A tyrosine on a helix of the bacterial UPF0102 protein VU01_11964 marks this binding site, lying where the helix meets an exposed strand. A minibinder was edited against that surface, with each mutant made from the best design so far. All structures and binding outcomes here are computer predictions, not measurements.

Target sequence: MLRKIELSGEQTPASGMKTPNPGKDSRKATGRSGEDLAVQYLEQQGYIILERNYRLRIGEVDIIARDEEYLVFIEVKTRRSRRFGSPFEAVDIRKQQQIFKIAAAYLHGKELPVRFDVVAVHLNGQDVRVEVLKNAFEGCG

Starting binder: MRRRREVEVVELTKKGDTATLTVTHVDDGGNPDTFTVEVSLKEYKRLMRNFRPLFRLVFRRAR

Modelled complex:
């Protein structure tokens, strides 16, 4: 089903808000990362971002967030090339093990429901594609 | 693990003088639900500068 939607919210209730500075937006747009897009998407979906680029000696996880009752550890994959794979690429086992160890350390013995998500961001200059796979792999089985 | 994974795909694609927003949600039973809208080039350019309005639209339609 195809519908035509006019996204001119600038003319409705938000018209009194400051619009982004075109120069600053242009500079931010050219420097925007796939991680930044992932964060914007996740926040809009109701995730509460707790950490970005959380590093321990054993590794790094891109985003730690809460989604409802879950503490969620999120790997972000960004592609900018014309090389195409499936909509999702598996996180390699070594990275999964690193993220699992980071999750165990972050929990510090607490018993919270834990989930591992993957966000894939494809940026092609003219196109944007964001793919989210909830519960992409098991860390506590 | 018995729970199937949920997938959501959000895609904004420009082809010539038109642009299309497509949102696909696959529930844990594997059932797809797809939403497609045409976006004017004016709105496309605005959305490419700031993704928050795009993601807000996705949230309303995908949930």
């Amino acid at each position: 089903m195809l519908r035509k939607i006019e996204l001119s919210g600038e003319q409705t209730p938000a018209s009194g808000m400051k619009t982004p500075n075109p120069g600053k937006d242009s500079r931010k747009a050219t420097g925007r990362s796939g991680e930044d897009l992932a964060v914007q998407y996740l926040e809009q979906q109701g995730y509460i971002i707790l950490e970005r680029n959380y590093r321990l000696r054993i590794g790094e996880v891109d985003i730690i967030a809460r989604d409802e009752e879950y503490l969620v550890f999120i790997e972000v994959k960004t592609r900018r090339s014309r090389r195409f794979g499936s909509p999702f690429e598996a996180v390699d086992i070594r990275k999964q093990q690193q993220i699992f160890k980071i999750a165990a350390a972050y929990l510090h013995g607490k018993e919270l429901p834990v989930r591992f998500d993957v966000v894939a961001v494809h940026l092609n200059g003219q196109d944007v594609r964001v793919e989210v796979l909830k519960n992409a792999f098991e860390g506590c089985g | 693990m018995r729970r199937r994974r949920e997938v959501e795909v959000v895609e904004l694609t420009k082809k010539g003088d038109t642009a299309t927003l497509t949102v696909t949600h696959v529930d844990d039973g594997g059932n797809p639900d797809t939403f497609t809208v045409e976006v004017s080039l004016k709105e496309y350019k605005r959305l490419m500068r700031n993704f928050r309005p795009l993601f807000r639209l996705v949230f309303r339609r995908a949930r």

In the starting model, the binder's first strand ran along the target's strand, with binder E6, E8, V10 and L12 making backbone hydrogen bonds to target K134, V132, V130 and V128. The binder's second helix lay alongside, setting F51 against target L37 and V128, and F55 against the tyrosine, target Y41, and its neighbours.

The first mutant, R5K+L12D, brought a large predicted loss. In the binder's opening loop, R5 had rested on target L133, N135 and A136, while L12 had both paired with and leaned against target V128. The mutant could not be placed reliably. Aspartate is a poor strand former and an awkward neighbour for valine, which may explain the loss, though either edit could have contributed.

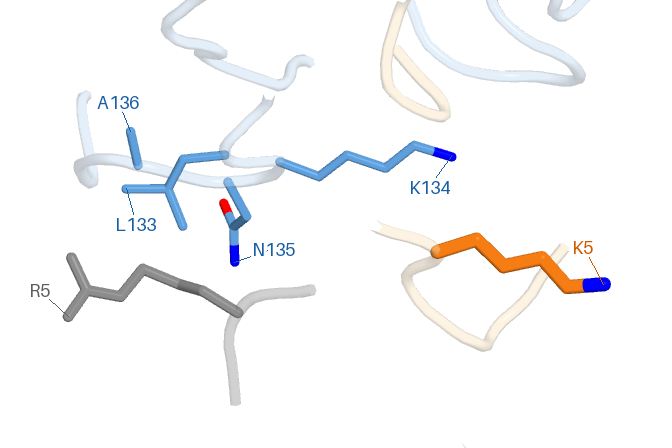
R5K beside target L133, K134, N135 and A136, with the old side chain gray, the new one orange and the target's residues blue. Each close-up shows one of several predicted models, with close polar atoms joined by dashes; the text goes by what most predictions agree on, which may be fewer bonds.

Y44L, in the binder's first helix, also produced a large predicted loss. The tyrosine had lain against target Q126 and hydrogen-bonded to its backbone; with leucine, the binder's position became uncertain. Leucine is shorter and has no hydroxyl, so this target loop probably depended on the ring's reach, its polar tip, or both.

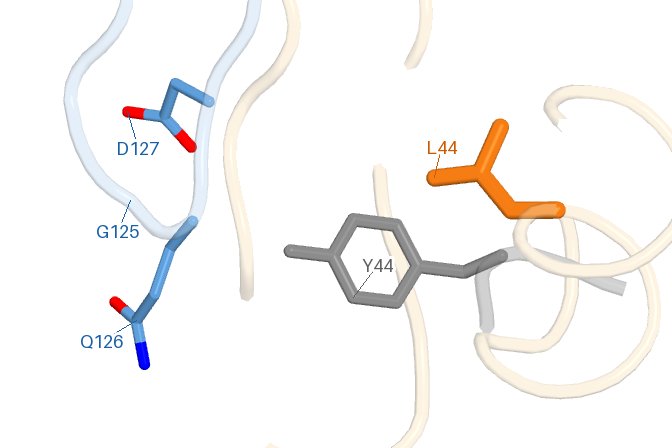
Y44L near target G125, Q126 and D127.

For V10D+L57Y, predicted binding fell sharply. Binder V10 had paired with target V130 midway along the strand, and L57, in the second helix, had touched target I5 and L7. No dependable complex emerged. A charge in the middle of the pairing is a plausible cause, but the bulkier tyrosine was not tested separately.

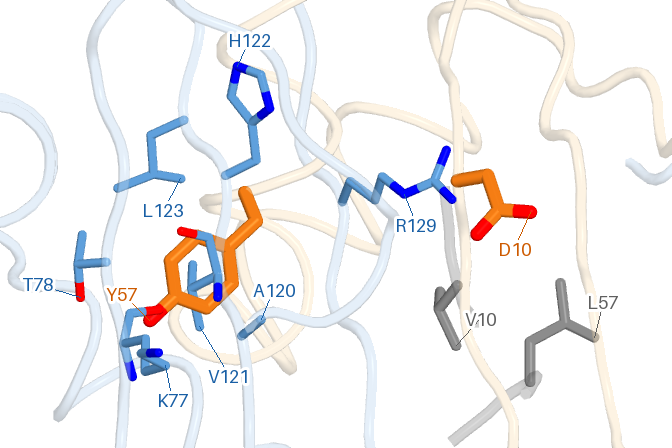
V10D+L57Y with target K77, T78, A120 to L123, and R129.

R3P+K14R gave a predicted gain and became the best design so far. Binder R3 had only grazed target N135, whereas P3 settled against it and made a backbone hydrogen bond. R14 kept the backbone bond to target D127. Elsewhere, binder R5 gained a bond to target N135 and binder V10 met target Y41, while some packing against target A136, I5 and L7 disappeared. Proline may have stiffened the loop in a useful shape, although the credit belongs to the pair.

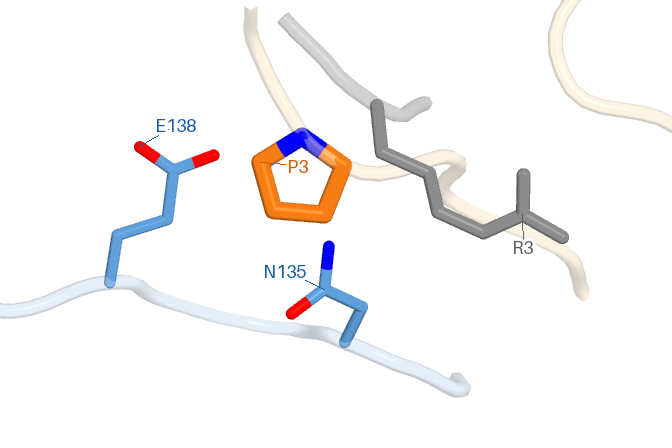
R3P beside target N135 and E138.

With L54R+R56A came a large predicted loss. These second-helix residues had made only glancing contact, L54 with target V128 and R56 with target Q44, and the mutant had no trustworthy placement. Such light contacts explain little, though arginine may have been unwelcome beside the nonpolar V128.

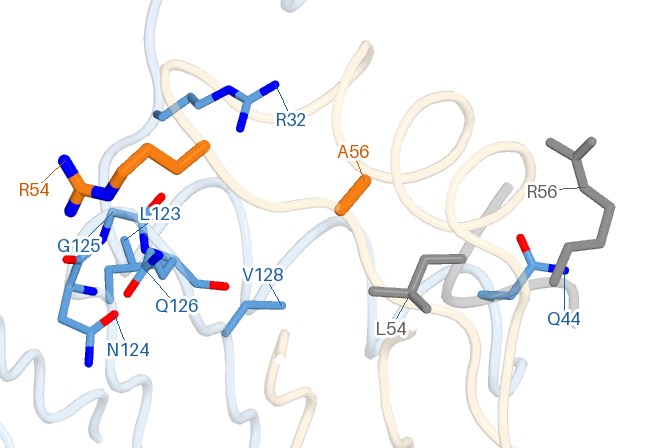
L54R+R56A with target R32, Q44, L123 to Q126, and V128.

R14F led to a steep predicted loss as well. At the end of the binder's first strand, R14 had made a backbone hydrogen bond to target D127, and no clear binding mode survived the edit. Lysine and arginine both worked here, which suggests that a flexible, positive side chain suited the acidic neighbour better than an aromatic ring did.

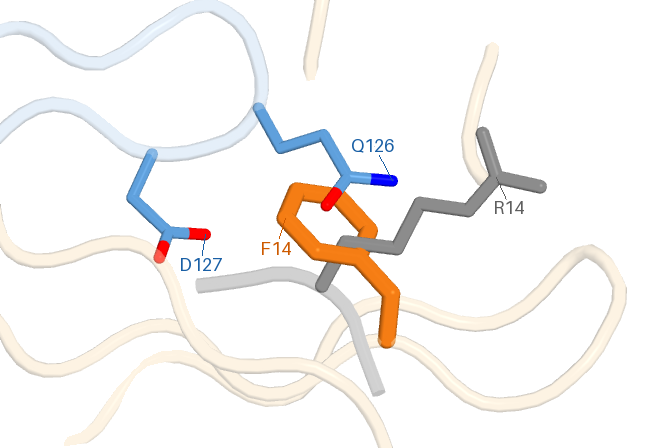
R14F next to target Q126 and D127.

The outcome of R2K+F55Y was a large predicted loss. Binder R2 had scarcely reached target E138, but F55 had nestled among target Q40, Y41, Q44 and V130. The mutant's contacts were too uncertain to read. Tyrosine's hydroxyl needs room and a bonding partner, and this pocket may have offered neither, though R2K cannot be excluded.

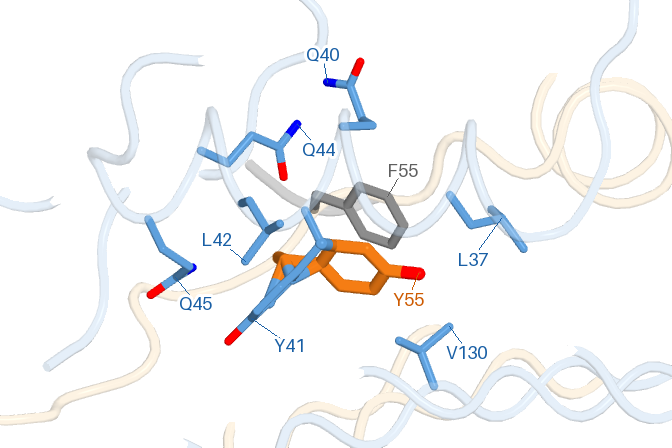
F55Y among target L37, Q40, Y41, Q44 and V130.

R56L+R63W left predicted binding about the same and was not kept. Binder L56 sat more fully against target Q44 than the arginine had, and binder M48 picked up target Q126. Position 63 had no lasting contact before or after. The extra packing brought no evident benefit.

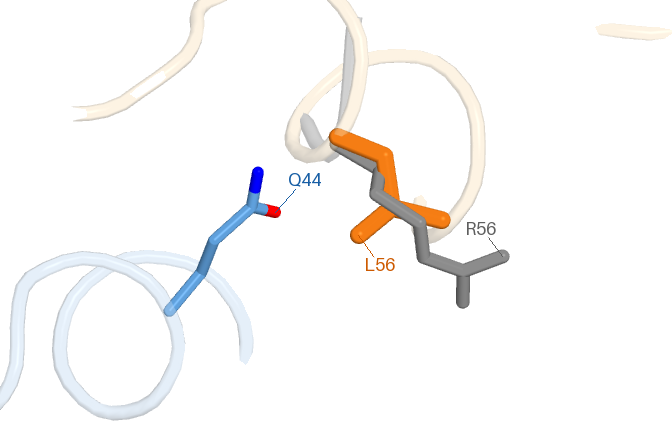
R56L beside target Q44.

P3H+V9L caused a large predicted loss. Binder P3 had held the loop against target N135, and V9 had lain across target R129 and E131; afterwards, the binder could not be positioned with confidence. Histidine gives up proline's rigidity, and leucine favours strands less than valine does, so either could have loosened the fit.

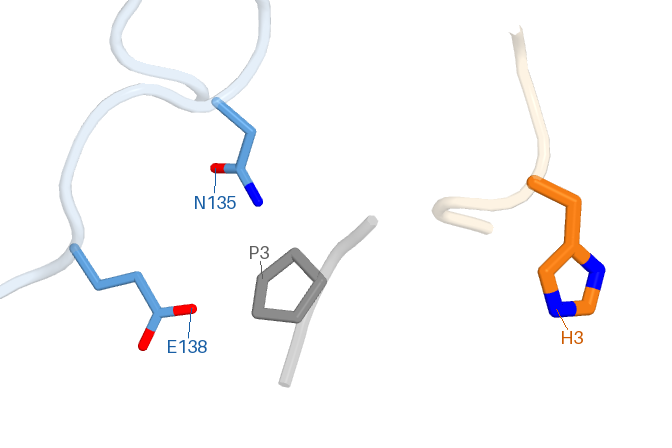
P3H near target N135 and E138.

R4K+V7L delivered a predicted gain, and both edits were carried forward. Binder K4 brushed target K134 and N135 just as R4 had. On the strand, V7 had touched target F88, and the longer L7 reached L133 too. Binder R5 traded its hydrogen bond to target N135 for packing. Fuller coverage of a hydrophobic patch seems the likeliest explanation, although V7L was never tried alone.

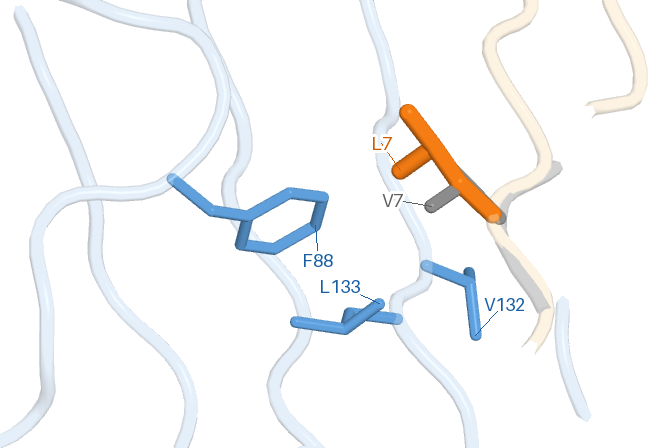
V7L with target F88, V132 and L133.

R61L added another predicted gain and joined the best design so far. Neither arginine nor leucine at this second-helix position kept in touch with the target, so direct contacts do not explain the result. Binder F51 did gain packing against target L123, perhaps because the helix sat a little differently.

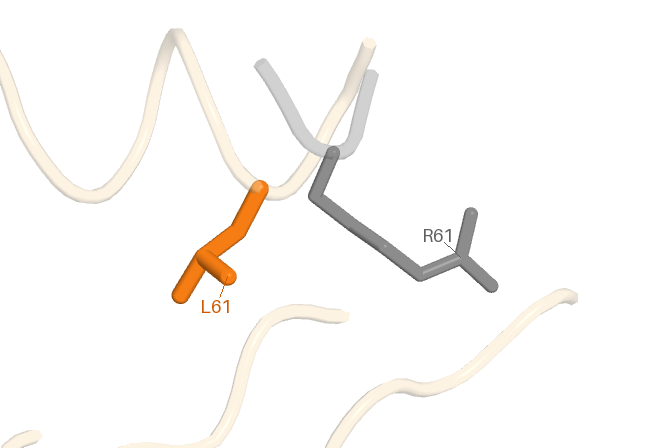
R61L, with no target residue close enough to be drawn.

For R49E+R56G, the result was a predicted loss. Binder position 49 stayed out of the interface, while G56 retained only a trace of the arginine's contact with target Q44. Target V128 lost binder M48 as a packing partner and gained binder L12. Glycine may have destabilised the second helix, though the charge reversal in the first could also have mattered.

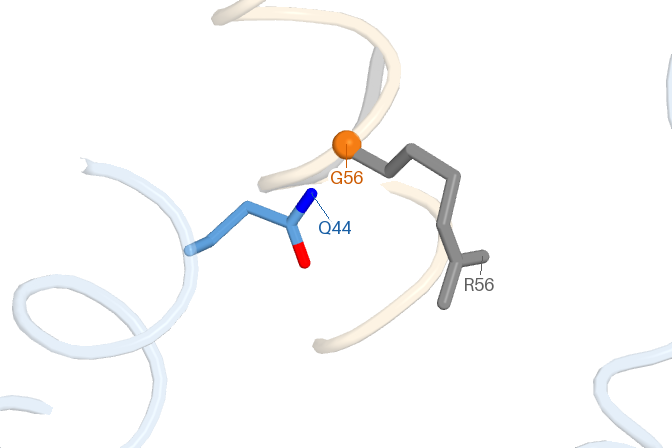
R56G beside target Q44.

V10I+F51G suffered a large predicted loss. Binder V10 had paired with target V130 and touched Y41, while binder F51 had filled the space among target R32, L37, L123 and V128. No reliable arrangement was found for the mutant. Removing a whole ring looks more disruptive than enlarging a valine, but this pair could not separate the two.

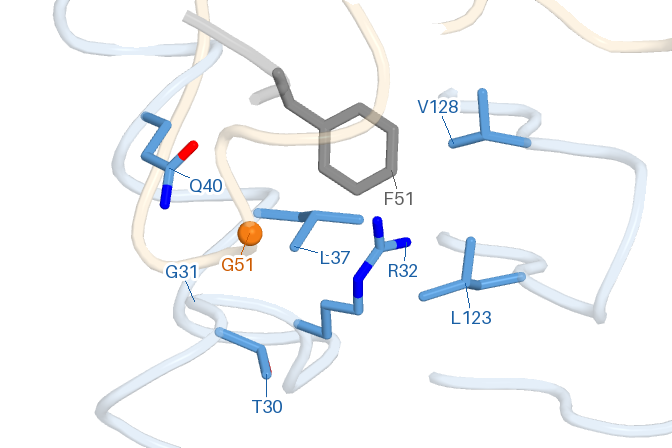
F51G among target R32, L37, Q40, L123 and V128.

R5H+E8D registered a predicted loss. Binder R5 had packed against target L133 and bonded to the backbone of A136, whereas H5 turned to target N135. Binder D8 preserved the pairing with target V132 but lost the hydrogen bond to Y41, probably because aspartate is shorter. The loop also let go elsewhere: binder R2 lost a salt bridge with target E138, and binder P3 left target Y70 and R115.

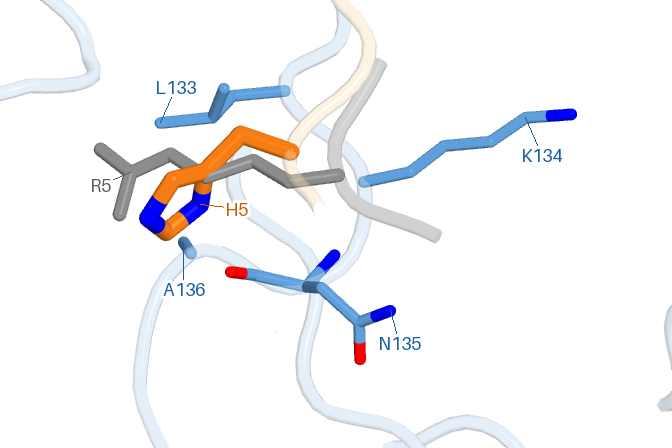
R5H alongside target L133, K134, N135 and A136.

With R5N+R52Q, the predicted loss was large. Besides R5's hold on target L133 and A136, the edits put at risk binder R52's packing against target Q40 and its salt bridge to E43. Where the mutant would sit remained unclear. Both edits replaced a long, charged side chain with a shorter, neutral one, so reach or charge may have been missed at either site.

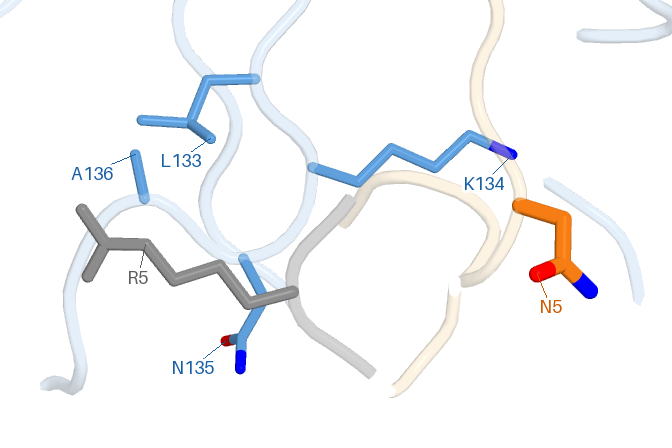
R5N with target L133, K134, N135 and A136.

F59K made little difference to predicted binding, and the phenylalanine stayed. Binder F59 had rested on target Q45, while K59 hydrogen-bonded to the backbone of target Q44. A salt bridge also appeared between binder E11 and target R82. This polar edge of the site apparently accepted either kind of contact.

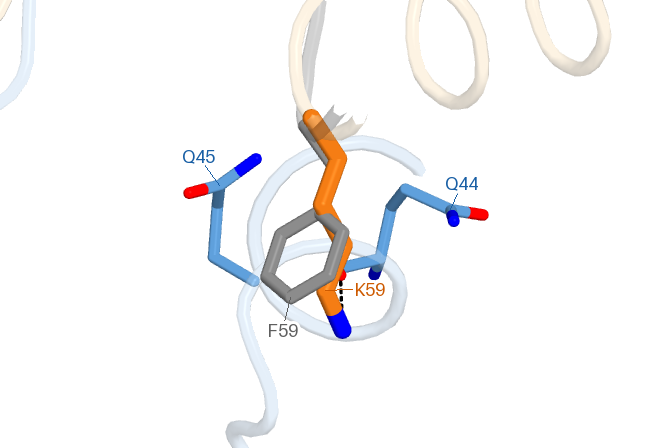
F59K near target Q44 and Q45.

F51G on its own resulted in a large predicted loss. Without the ring that had spanned target R32, L37, L123 and V128, the binder had no convincing placement. This edit was thus enough to account for the earlier loss with V10I. Glycine probably left a hydrophobic hollow empty, and may have weakened the helix too.

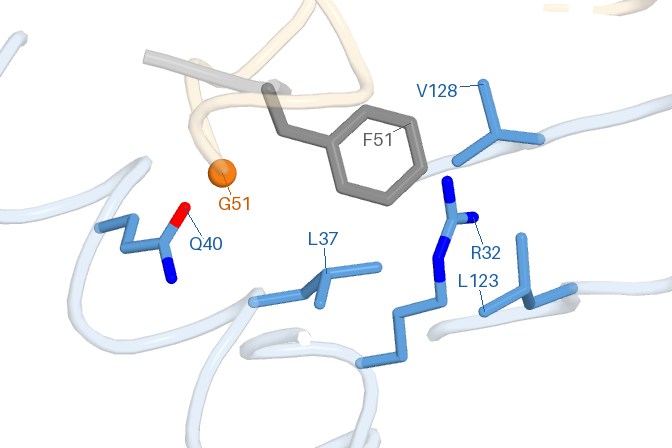
F51G with target R32, L37, L123 and V128.

V9I was essentially neutral for predicted binding and was not adopted. Binder I9 lay across target R129 and E131 just as valine had. Both side chains branch close to the backbone, a shape that suits strands and may explain the tolerance.

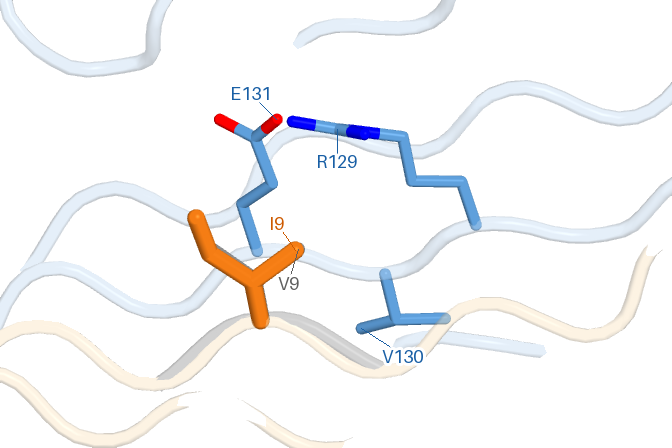
V9I beside target R129, V130 and E131.

The best design overall carried R3P+R4K+V7L+K14R+R61L. It showed a large predicted gain over the start, and its interface was modelled with confidence.

Final binder: MRPKRELEVVELTRKGDTATLTVTHVDDGGNPDTFTVEVSLKEYKRLMRNFRPLFRLVFRLAR

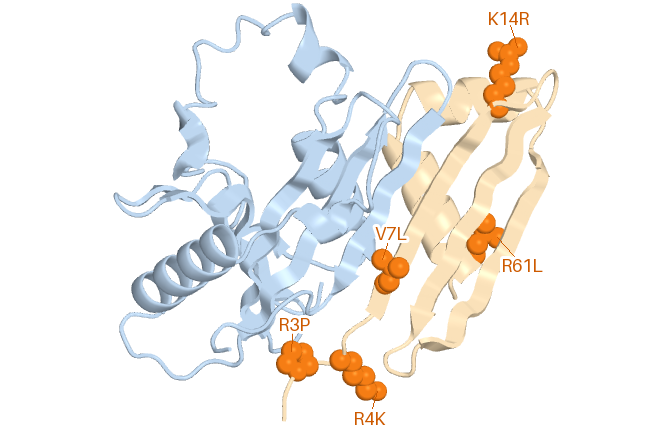
The final complex, with the target pale blue, the binder pale orange and the side chains that differ from the start as orange spheres.

For this target, the predictions favour a binder strand paired with target V128 to K134, with a helix packed beside it. Along the binder's strand, that means leucine at 7 by target F88 and L133, valine or isoleucine at 9, nonpolar residues at 10 and 12, and arginine or lysine at 14. The clearest evidence from single edits supports keeping binder Y44 against target Q126, keeping binder F51 in its largely hydrophobic hollow, and choosing leucine at 61, outside the interface. Paired edits point more tentatively to binder P3 and R5 in the loop, binder E8 and F55 at target Y41, and binder R52 opposite target E43.

The predictions argue against removing the rings at binder positions 44 and 51 or adding one at 14. With less certainty, they also discourage aspartate in the paired strand, a hydroxyl at 55, arginine at 54 and very small residues at 56. There appears to be more freedom at binder positions 59 and 63, where quite different side chains left predicted binding much as it was.